Scientist: An aspartate on one helix of our target, a sterol-binding protein from Alphaproteobacteria, sits beside a broad hydrophobic site. The binder is an antibody Fv.

The target sequence is: MTSDALAQVTAGLKDAVGEDCGLGAVVKFDFGSEGVVVIDATAVPNIVDNEDRPAQCTLKQSIADFAAMSEGTLGAAQAMMTGRLKIEGDMGLAMRIDGALSRGR

The starting design is: VH: QVQLVQSGAEVKKPGASVKVSCKASGYYLLFYLINWVRQAPRQGLEWMGMINAKGDTERYAQKFKDRVTMTRDTSTSTVYMELSSLRSEDTAVYYCARRFRFLFLYYLDYWGQGTLVTVSS VL: DIVMTQTPLSLSVTPGQPASISCRSSESSLEIFGEYYLYWYLHKPGQPPQLLIYLVSNLDSGVPDRFSGSGSGTDFTLKISRVEAEDVGVYYCMQGNFASFTFGGGTKVEIK

Computed backbone of the complex, before any changes:
Amino acid sequence: MTSDALAQVTAGLKDAVGEDCGLGAVVKFDFGSEGVVVIDATAVPNIVDNEDRPAQCTLKQSIADFAAMSEGTLGAAQAMMTGRLKIEGDMGLAMRIDGALSRGR
Amino acid sequence: QVQLVQSGAEVKKPGASVKVSCKASGYYLLFYLINWVRQAPRQGLEWMGMINAKGDTERYAQKFKDRVTMTRDTSTSTVYMELSSLRSEDTAVYYCARRFRFLFLYYLDYWGQGTLVTVSS
Amino acid sequence: DIVMTQTPLSLSVTPGQPASISCRSSESSLEIFGEYYLYWYLHKPGQPPQLLIYLVSNLDSGVPDRFSGSGSGTDFTLKISRVEAEDVGVYYCMQGNFASFTFGGGTKVEIK
């Protein structure tokens, strides 16, 4: 059972991914005790779900901080410097996530 | 399909206010902010400000902060930009645009069709 | 306040010839991972602005490869290797962050 907050983040990420975001990799949003969202873009259609599994890049933060970044009140640089966002794994992949999630690409 | 549909053209007198609407569809609102950009005749694009998905956080460009108010009606997926104390220099096409946001990219990916506001005596 | 200066203000180009547009920022937009938050838009007559290039050099989906971007620090360039009739419009650089956006003054491209 996913929480309302996790369900909303999952739905938003699923919408951003669409059928194929073009990332070609597995990326995980790890919200700790609040759950995970895994984007598996290694096949088409891409899969977005809440089953925890290994990923090439993992972004660790709270859902509250995820929302603050989405709302434009917390920048990525500030979040990383203050420990509110940790990125593990492929840093090159981390940089491409936003571009891959853009519908205009 | 992502669409941003704006209200129609307006003609206003100096000193009045204008309220332009921007109705968003085709995406979940949580991850996106709506920005307003204008272009006066023979001028470049000018960013005015933005409002978040909930409608409770706004940022305004310094030039406009005393005259602009942005609001959101989440039930209708509509954002409003109100500019008060209009001057002839405020004659412009006003665009709403969606900010794609997540981690590292901050750009405007989908734009409304624009709303001409003419301020004349 | 960030100021974005574009040169030239206008270009008149023979079809098939190259074009080059410069953008200078008063402040660097360098962020995490060494990326500059510098973007290029095209505003064609009768249409809303269209994103061409993100993060200095990456073409947006559907943008022809005759467009290219380059630069670092505070100096950036958009090039069109062969200008076509559909490329007419005003080109803007933009610098953005999580809080705000600033556009350059624009460069009008016309066909001779």
């Amino acid at each position: 059972m996913t929480s309302d907050a996790l369900a909303q983040v999952t739905a938003g990420l699923k919408d951003a991914v669409g059928e194929d975001c073009g990332l070609g990799a597995v990326v995980k949003f790890d919200f700790g005790s609040e759950g995970v969202v895994v984007i598996d873009a290694t096949a088409v259609p891409n899969i977005v779900d809440n089953e925890d599994r290994p990923a090439q890049c993992t972004l660790k933060q709270s859902i509250a901080d995820f929302a603050a970044m989405s709302e434009g009140t917390l920048g990525a640089a500030q979040a990383m410097m203050t420990g509110r966002l940790k990125i593990e794994g492929d840093m090159g992949l981390a940089m491409r996530i936003d571009g891959a999630l853009s519908r205009g690409r | 399909q992502v669409q941003l549909v704006q209200s129609g053209a307006e003609v206003k007198k100096p000193g009045a206010s204008v309220k332009v609407s921007c109705k968003a569809s085709g995406y979940y609102l949580l991850f996106y902010l709506i920005n307003w950009v204008r272009q006066a005749p023979r001028q470049g694009l000018e960013w005015m400000g933005m409002i978040n998905a909930k409608g409770d956080t706004e940022r305004y460009a310094q030039k406009f902060k005393d005259r602009v108010t942005m609001t959101r009606d989440t039930s209708t997926s509509t954002v409003y930009m109100e500019l008060s104390s209009l001057r002839s220099e405020d004659t412009a096409v006003y665009y709403c645009a969606r900010r794609f946001r997540f981690l590292f990219l901050y750009y405007l990916d989908y734009w409304g069709q624009g709303t001409l506001v003419t301020v004349s005596s | 306040d960030i100021v974005m200066t574009q040169t030239p203000l206008s270009l008149s180009v023979t079809p098939g010839q190259p074009a080059s547009i410069s953008c200078r920022s008063s402040e660097s937009s360098l962020e995490i991972f060494g990326e500059y938050y510098l973007y290029w838009y095209l505003h064609k007559p009768g249409q809303p602005p269209q994103l061409l290039i993100y993060l200095v050099s990456n073409l947006d989906s559907g943008v022809p490869d005759r467009f290219s971007g380059s630069g670092s620090g505070t100096d950036f360039t958009l090039k069109i290797s062969r200008v076509e009739a559909e490329d007419v419009g005003v080109y803007y650089c933009m610098q953005g962050n999580f809080a705000s956006f600033t556009f350059g003054g624009g460069t009008k491209v016309e066909i001779k």

How do they meet?

Colleague: That aspartate, D98, hydrogen-bonds to the backbone of VH L103, VH F104 and VH L105 in CDR-H3, while the loop's side chains rest against nonpolar residues. All structures and binding effects here are computed, not measured, and may be mistaken. Numbering runs sequentially along each chain. Binder residues carry VH or VL, and the others are the target's.

Scientist: Does VL S61T cost us anything in binding?

Colleague: No, predicted binding holds. Neither serine nor threonine keeps contact with the target from this CDR-L2 position. The starting sequence remains our working design.

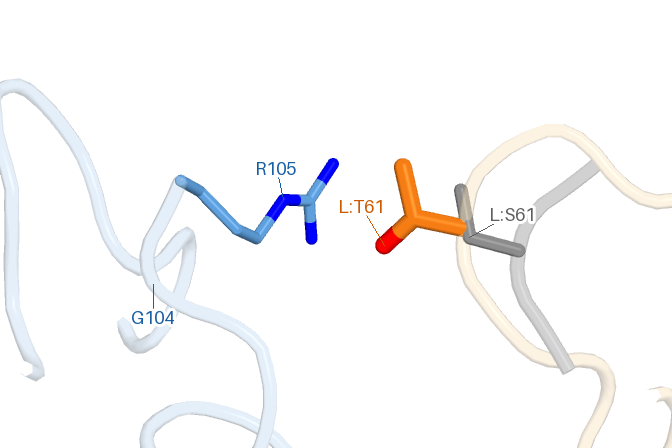
VL S61T is shown with the old side chain gray, the new one orange, and target G104 and R105 blue. Each close-up shows one of several predicted models, with close polar atoms joined by dashes; some don't hold up in repeat predictions, and the text doesn't count them.

Scientist: Would VH N52R bind more weakly than the working design, or more strongly?

Colleague: More weakly, the prediction suggests. The CDR-H2 asparagine lies against E71. Arginine might seem a natural partner for glutamate, but the variant cannot be placed reliably, so contacts offer no explanation.

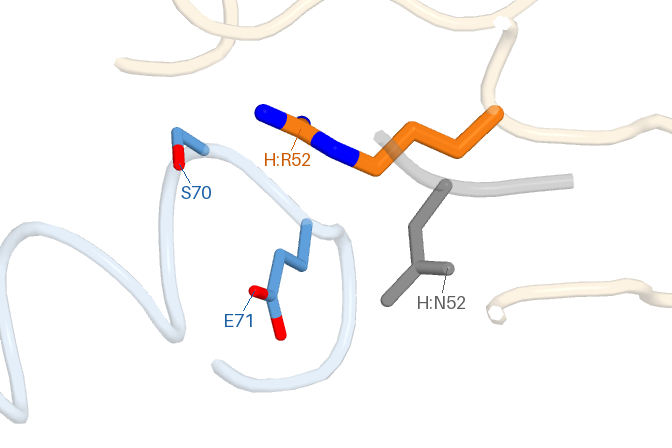
VH N52R is shown with target S70 and E71.

Scientist: How does VH F100R compare with the working design?

Colleague: It probably underperforms. The CDR-H3 phenylalanine covers D98, L101 and S102, whereas arginine keeps only S102, and its loop neighbours lose contacts with M69 and F29. A flat ring seems to suit this helix better than a flexible, charged chain.

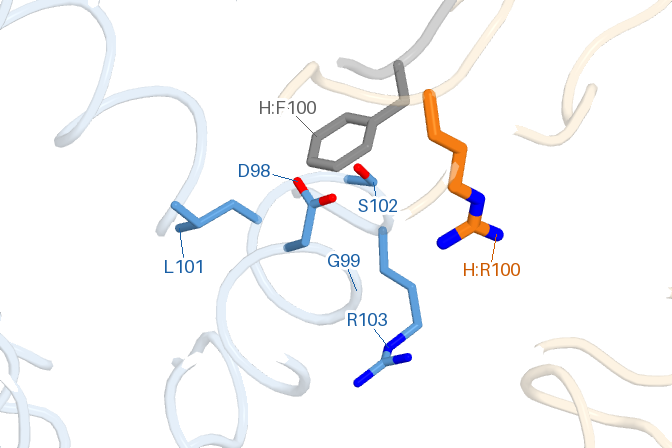
VH F100R is shown with target D98, L101 and S102.

Scientist: Do VH Y28N, VH F100V and VH L105E together improve binding?

Colleague: No, modelled binding is on a par, so we keep none. In CDR-H1, asparagine retains G12 and D15 but loses A11. Valine gives up L101, and glutamate preserves the backbone bond to D98. An even result could hide offsetting effects.

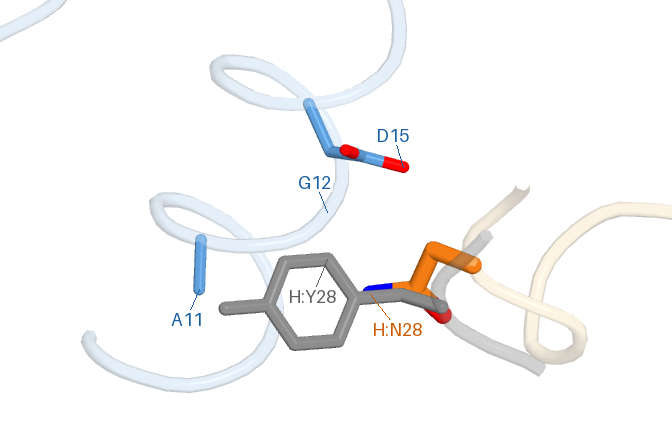
VH Y28N is shown with target A11, G12 and D15.

Scientist: Does VH R101S enhance binding?

Colleague: Yes, it is predicted to, and it enters the working design. Arginine hydrogen-bonds to the M69 backbone and leans on M69 and S70, which serine only grazes. However, VH F102 gains L13, VH F104 gains L85, and VH L103 trades packing on D98 for F29. The smaller residue may let the loop settle against the hydrophobic surface.

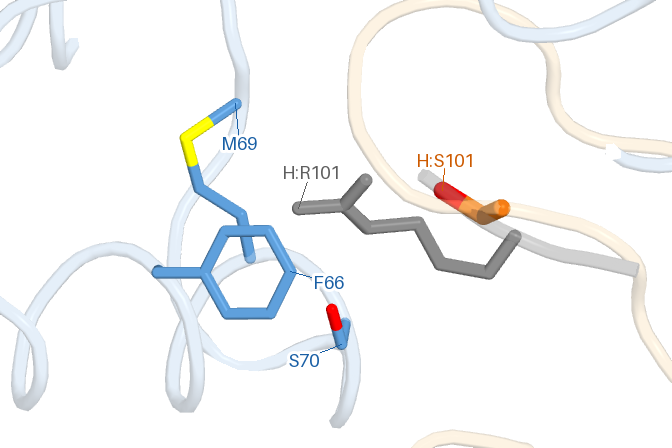
VH R101S is shown with target F66, M69 and S70.

Scientist: Do VH Y28T, VH F31T and VH F100R reduce affinity?

Colleague: Yes, computed affinity seems to decrease. VH T28 keeps only D15 from the tyrosine's patch, and VH T31 loses Q8, V9 and F66, touching S70 and E71. The arginine bonds to the L101 backbone but leaves D98. Losing aromatic packing is a plausible cause, though the blame cannot be divided.

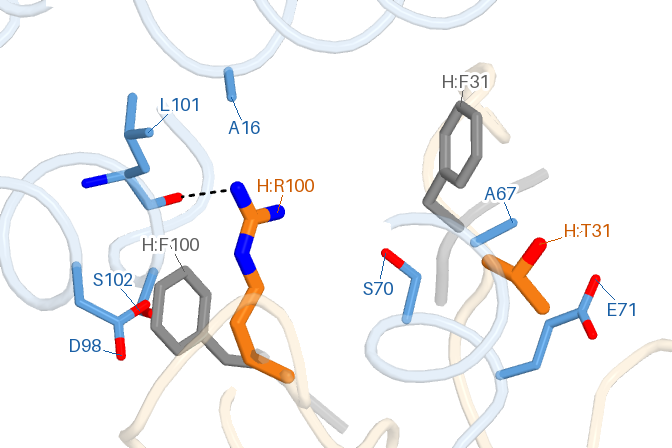
VH F31T and VH F100R are shown with target S70, E71, D98, L101 and S102.

Scientist: Is there a cost to combining VH R99A, VH L103I and VL F33T?

Colleague: Yes, predicted binding drops. Alanine loses the arginine's faint contact with M69 and G72. Isoleucine keeps L59 and bonds to D98 through its backbone, but exchanges F29 and I97 for M69. In CDR-L1, phenylalanine lies against M80, M91 and M95, while threonine just brushes M95, perhaps being too short for that methionine cluster.

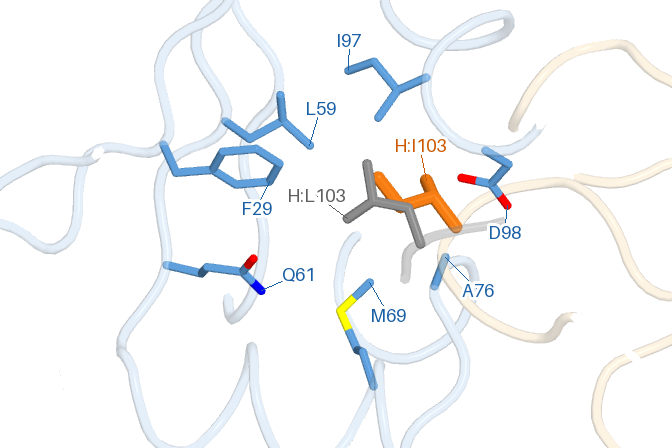
VH L103I is shown with target F29, L59, M69, I97 and D98.

Scientist: Would VH Y28L bind more weakly or more strongly?

Colleague: Probably neither; the predictions are roughly equal, and the working design stands. Leucine keeps A11 and D15, including the backbone bond, and drops Q8 and G12. The tyrosine's wider reach appears dispensable.

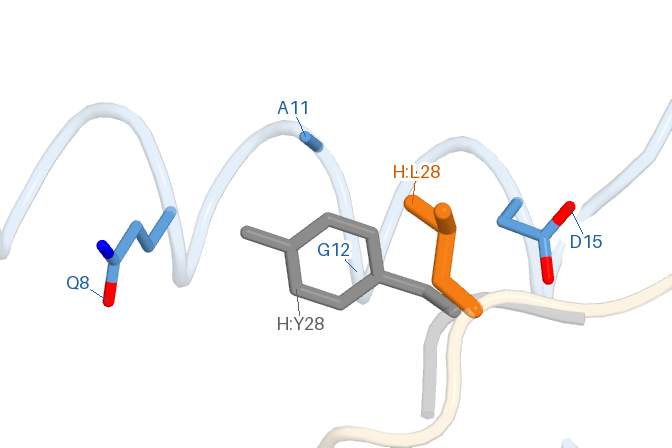
VH Y28L is shown with target Q8, A11, G12 and D15.

Scientist: How do you evaluate VH Y28N with VL F33M and VL F98L?

Colleague: This variant probably outperforms the working design, and all three carry forward. Asparagine narrows the tyrosine's contacts to D15, with a hydrogen bond. Methionine keeps M80 and M91 but not M95, and the CDR-L3 leucine keeps G72, L74 and G75 but not T73. VH L30 also gains G12 and S70 as nearby contacts shift. Flexible nonpolar side chains may fit better, but no single replacement can take the credit.

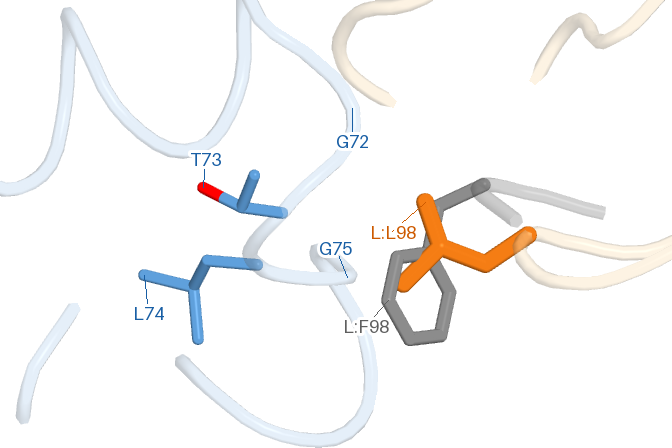
VL F98L is shown with target G72, T73, L74 and G75.

Scientist: Against that working design, do VH L30V, VH L103Q and VH F104Q improve binding?

Colleague: No, predicted binding declines sharply. Beforehand, VH L30 touches G12, F66 and S70, VH L103 meets L59, I97 and D98, and VH F104 meets M95. The variant has no dependable pose, so I can only infer that polar glutamines suit this greasy surface poorly.

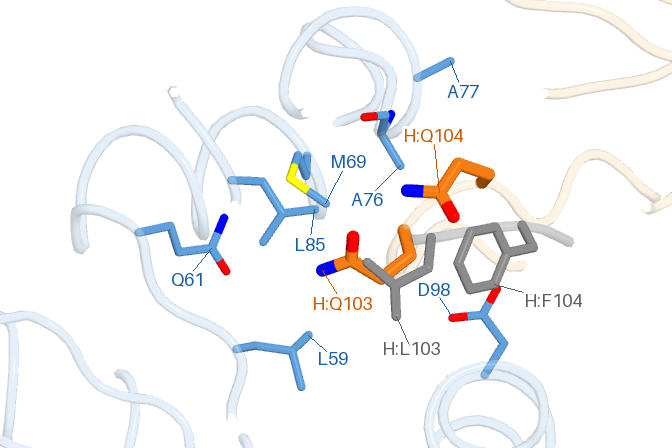
VH L103Q and VH F104Q, laid onto the earlier design's pose, are shown with target L59, M69, A76, L85 and D98.

Scientist: Does VH L105E alone enhance binding?

Colleague: Yes, modelled binding improves, and we keep it. Like leucine, glutamate rests against D98 and bonds to it through the backbone. It also brings two negative charges close, and VL M33 loses M80, so the contacts do not explain the gain.

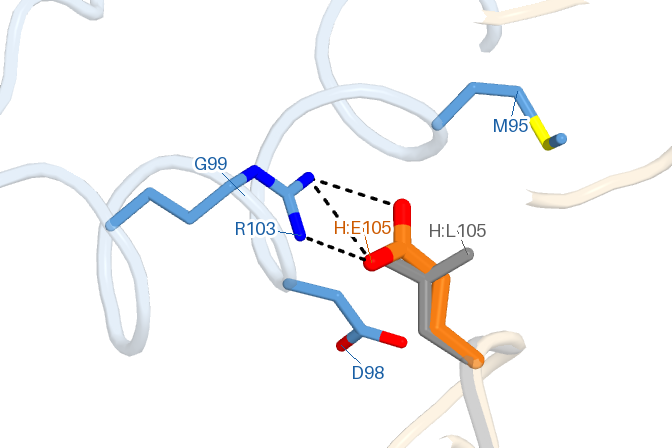
VH L105E is shown with target M95, D98, G99 and R103.

Scientist: Do VH F100L, VH S101Q and VL Y54W reduce affinity?

Colleague: Yes, predicted affinity falls steeply. Leucine loses the ring's contact with L101. Glutamine keeps the bond that serine now makes to the M69 backbone and adds G72. In the VL framework, tryptophan forfeits the tyrosine's hydrogen bond to R103. Lost packing and the missing hydroxyl may both matter.

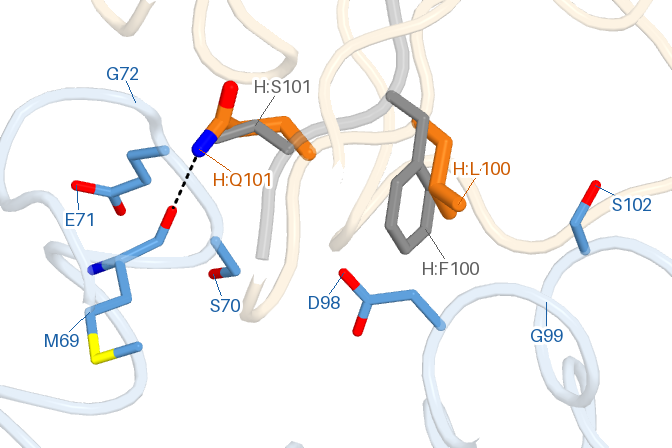
VH S101Q and VH F100L are shown with target M69, G72, D98 and S102.

Scientist: Do VH N52M, VH F100T and VL I32L cost us binding?

Colleague: Yes, a large loss is predicted. Methionine still touches E71 but lacks the asparagine's hydrogen bond to it. Threonine scarcely reaches S102, abandoning D98 and L101. Leucine meets A77 and M80 as isoleucine does, which makes the VH replacements the likelier causes.

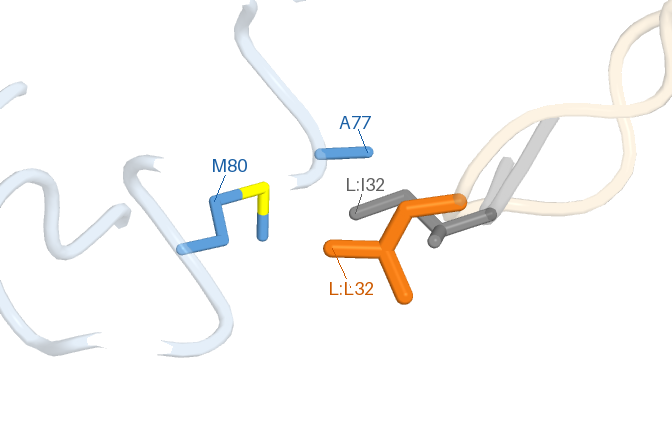
VL I32L is shown with target A77 and M80.

Scientist: Would a variant with VH F31E, VH R59Y and VH S101L be weaker or stronger?

Colleague: Much weaker, by the prediction. In the working design, VH F31 nestles among L13, F66, S70 and L101, while VH R59 and VH S101 bond to the backbones of G72 and M69. The new contacts are uncertain because the variant finds no convincing placement. Burying a charge where the ring sits could be costly.

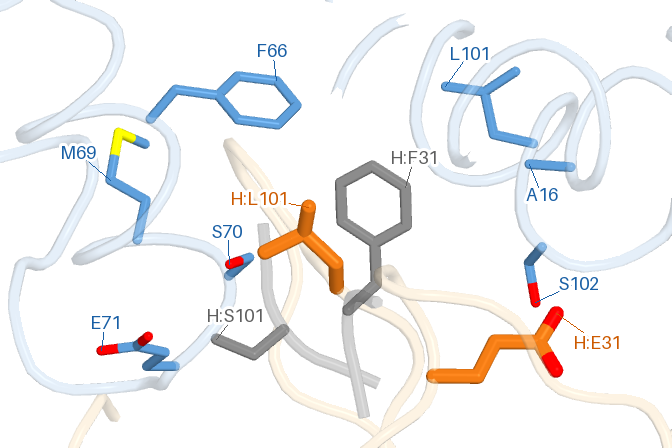
VH F31E and VH S101L are shown with target F66, M69, S70 and L101.

Scientist: How does VH F102Y measure up to the working design?

Colleague: It probably matches it, so phenylalanine stays. Both rings contact F29, F66, M69 and L101. Tyrosine swaps I97 for L59 and hydrogen-bonds to Q61, which may only repay the cost of taking its hydroxyl out of water.

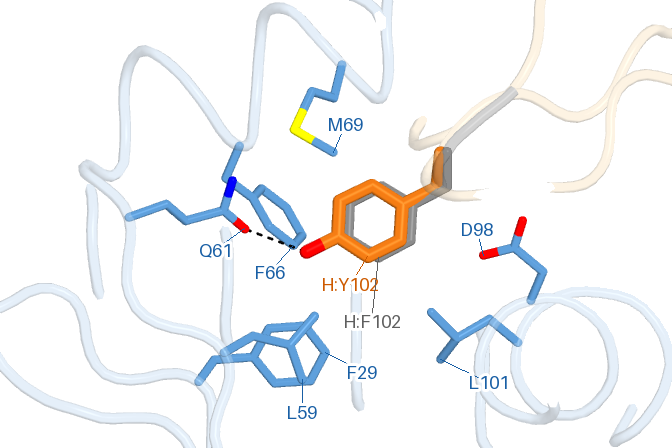
VH F102Y is shown with target F29, L59, Q61, F66, M69 and L101.

Scientist: Does the VH Y32H version have improved binding?

Colleague: No, computed binding declines. This CDR-H1 tyrosine only skims S70, L101 and S102, and histidine skims just S70. VH N52 and VH A53 lose their hydrogen bonds to E71, although VH K54 gains a salt bridge there. The tyrosine may help position the neighbouring loops.

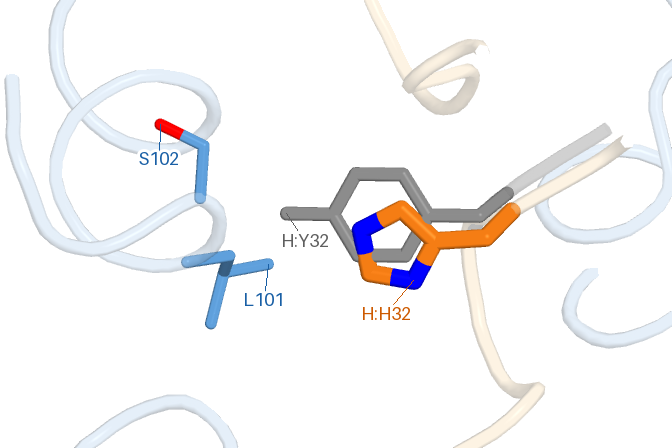
VH Y32H is shown with target L101 and S102.

Scientist: Does VH Y32E enhance binding?

Colleague: No, it greatly reduces predicted binding. Glutamate makes no lasting target contact, the same E71 bonds disappear, and VH F31 loses F66, despite some new contacts elsewhere. Both replacements fit a supporting role for tyrosine, which histidine's ring may partly fill.

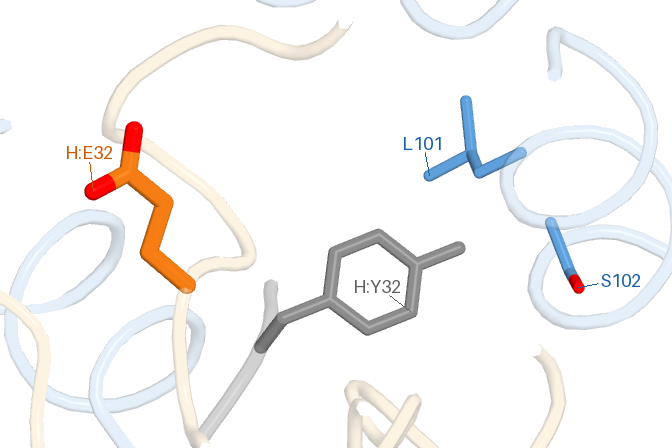
VH Y32E is shown with target L101 and S102.

Scientist: Which design comes out best overall?

Colleague: The one carrying VH Y28N, VH R101S, VH L105E, VL F33M and VL F98L. It is predicted to bind far better than the start, with a confidently modelled interface.

Its sequence is: VH: QVQLVQSGAEVKKPGASVKVSCKASGYNLLFYLINWVRQAPRQGLEWMGMINAKGDTERYAQKFKDRVTMTRDTSTSTVYMELSSLRSEDTAVYYCARRFSFLFEYYLDYWGQGTLVTVSS VL: DIVMTQTPLSLSVTPGQPASISCRSSESSLEIMGEYYLYWYLHKPGQPPQLLIYLVSNLDSGVPDRFSGSGSGTDFTLKISRVEAEDVGVYYCMQGNLASFTFGGGTKVEIK

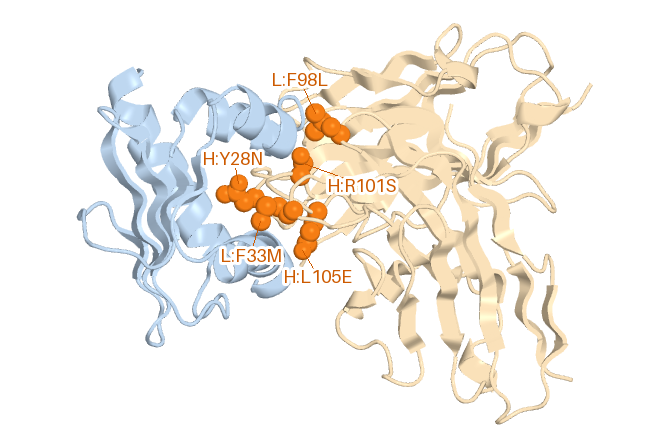
The final complex is shown with the target pale blue, the binder pale orange, and side chains that differ from the start as orange spheres.

Scientist: What does this target want from a binder?

Colleague: The predictions favor a hydrophobic CDR-H3 tip whose backbone bonds to D98. That means phenylalanine at VH 100, phenylalanine or tyrosine at VH 102, and nonpolar residues at VH 103 and 104. Beside them, serine does better than arginine at VH 101, and glutamate better than leucine at VH 105.

Around that core, they favor VH F31 against the nonpolar patch, VH Y32 in support, and VH N52 bonding to E71. VL M33 suits the methionine cluster, VL L98 the loop around L74, and VL Y54 reaches R103. The evidence for those VL positions and for VH 31, 103 and 104 comes only from combined replacements. VH 28 tolerates several side chains.

The predictions argue against arginine at VH 52 or 100, histidine or glutamate at VH 32, and, less directly, glutamines at the loop tip or a charge at VH 31.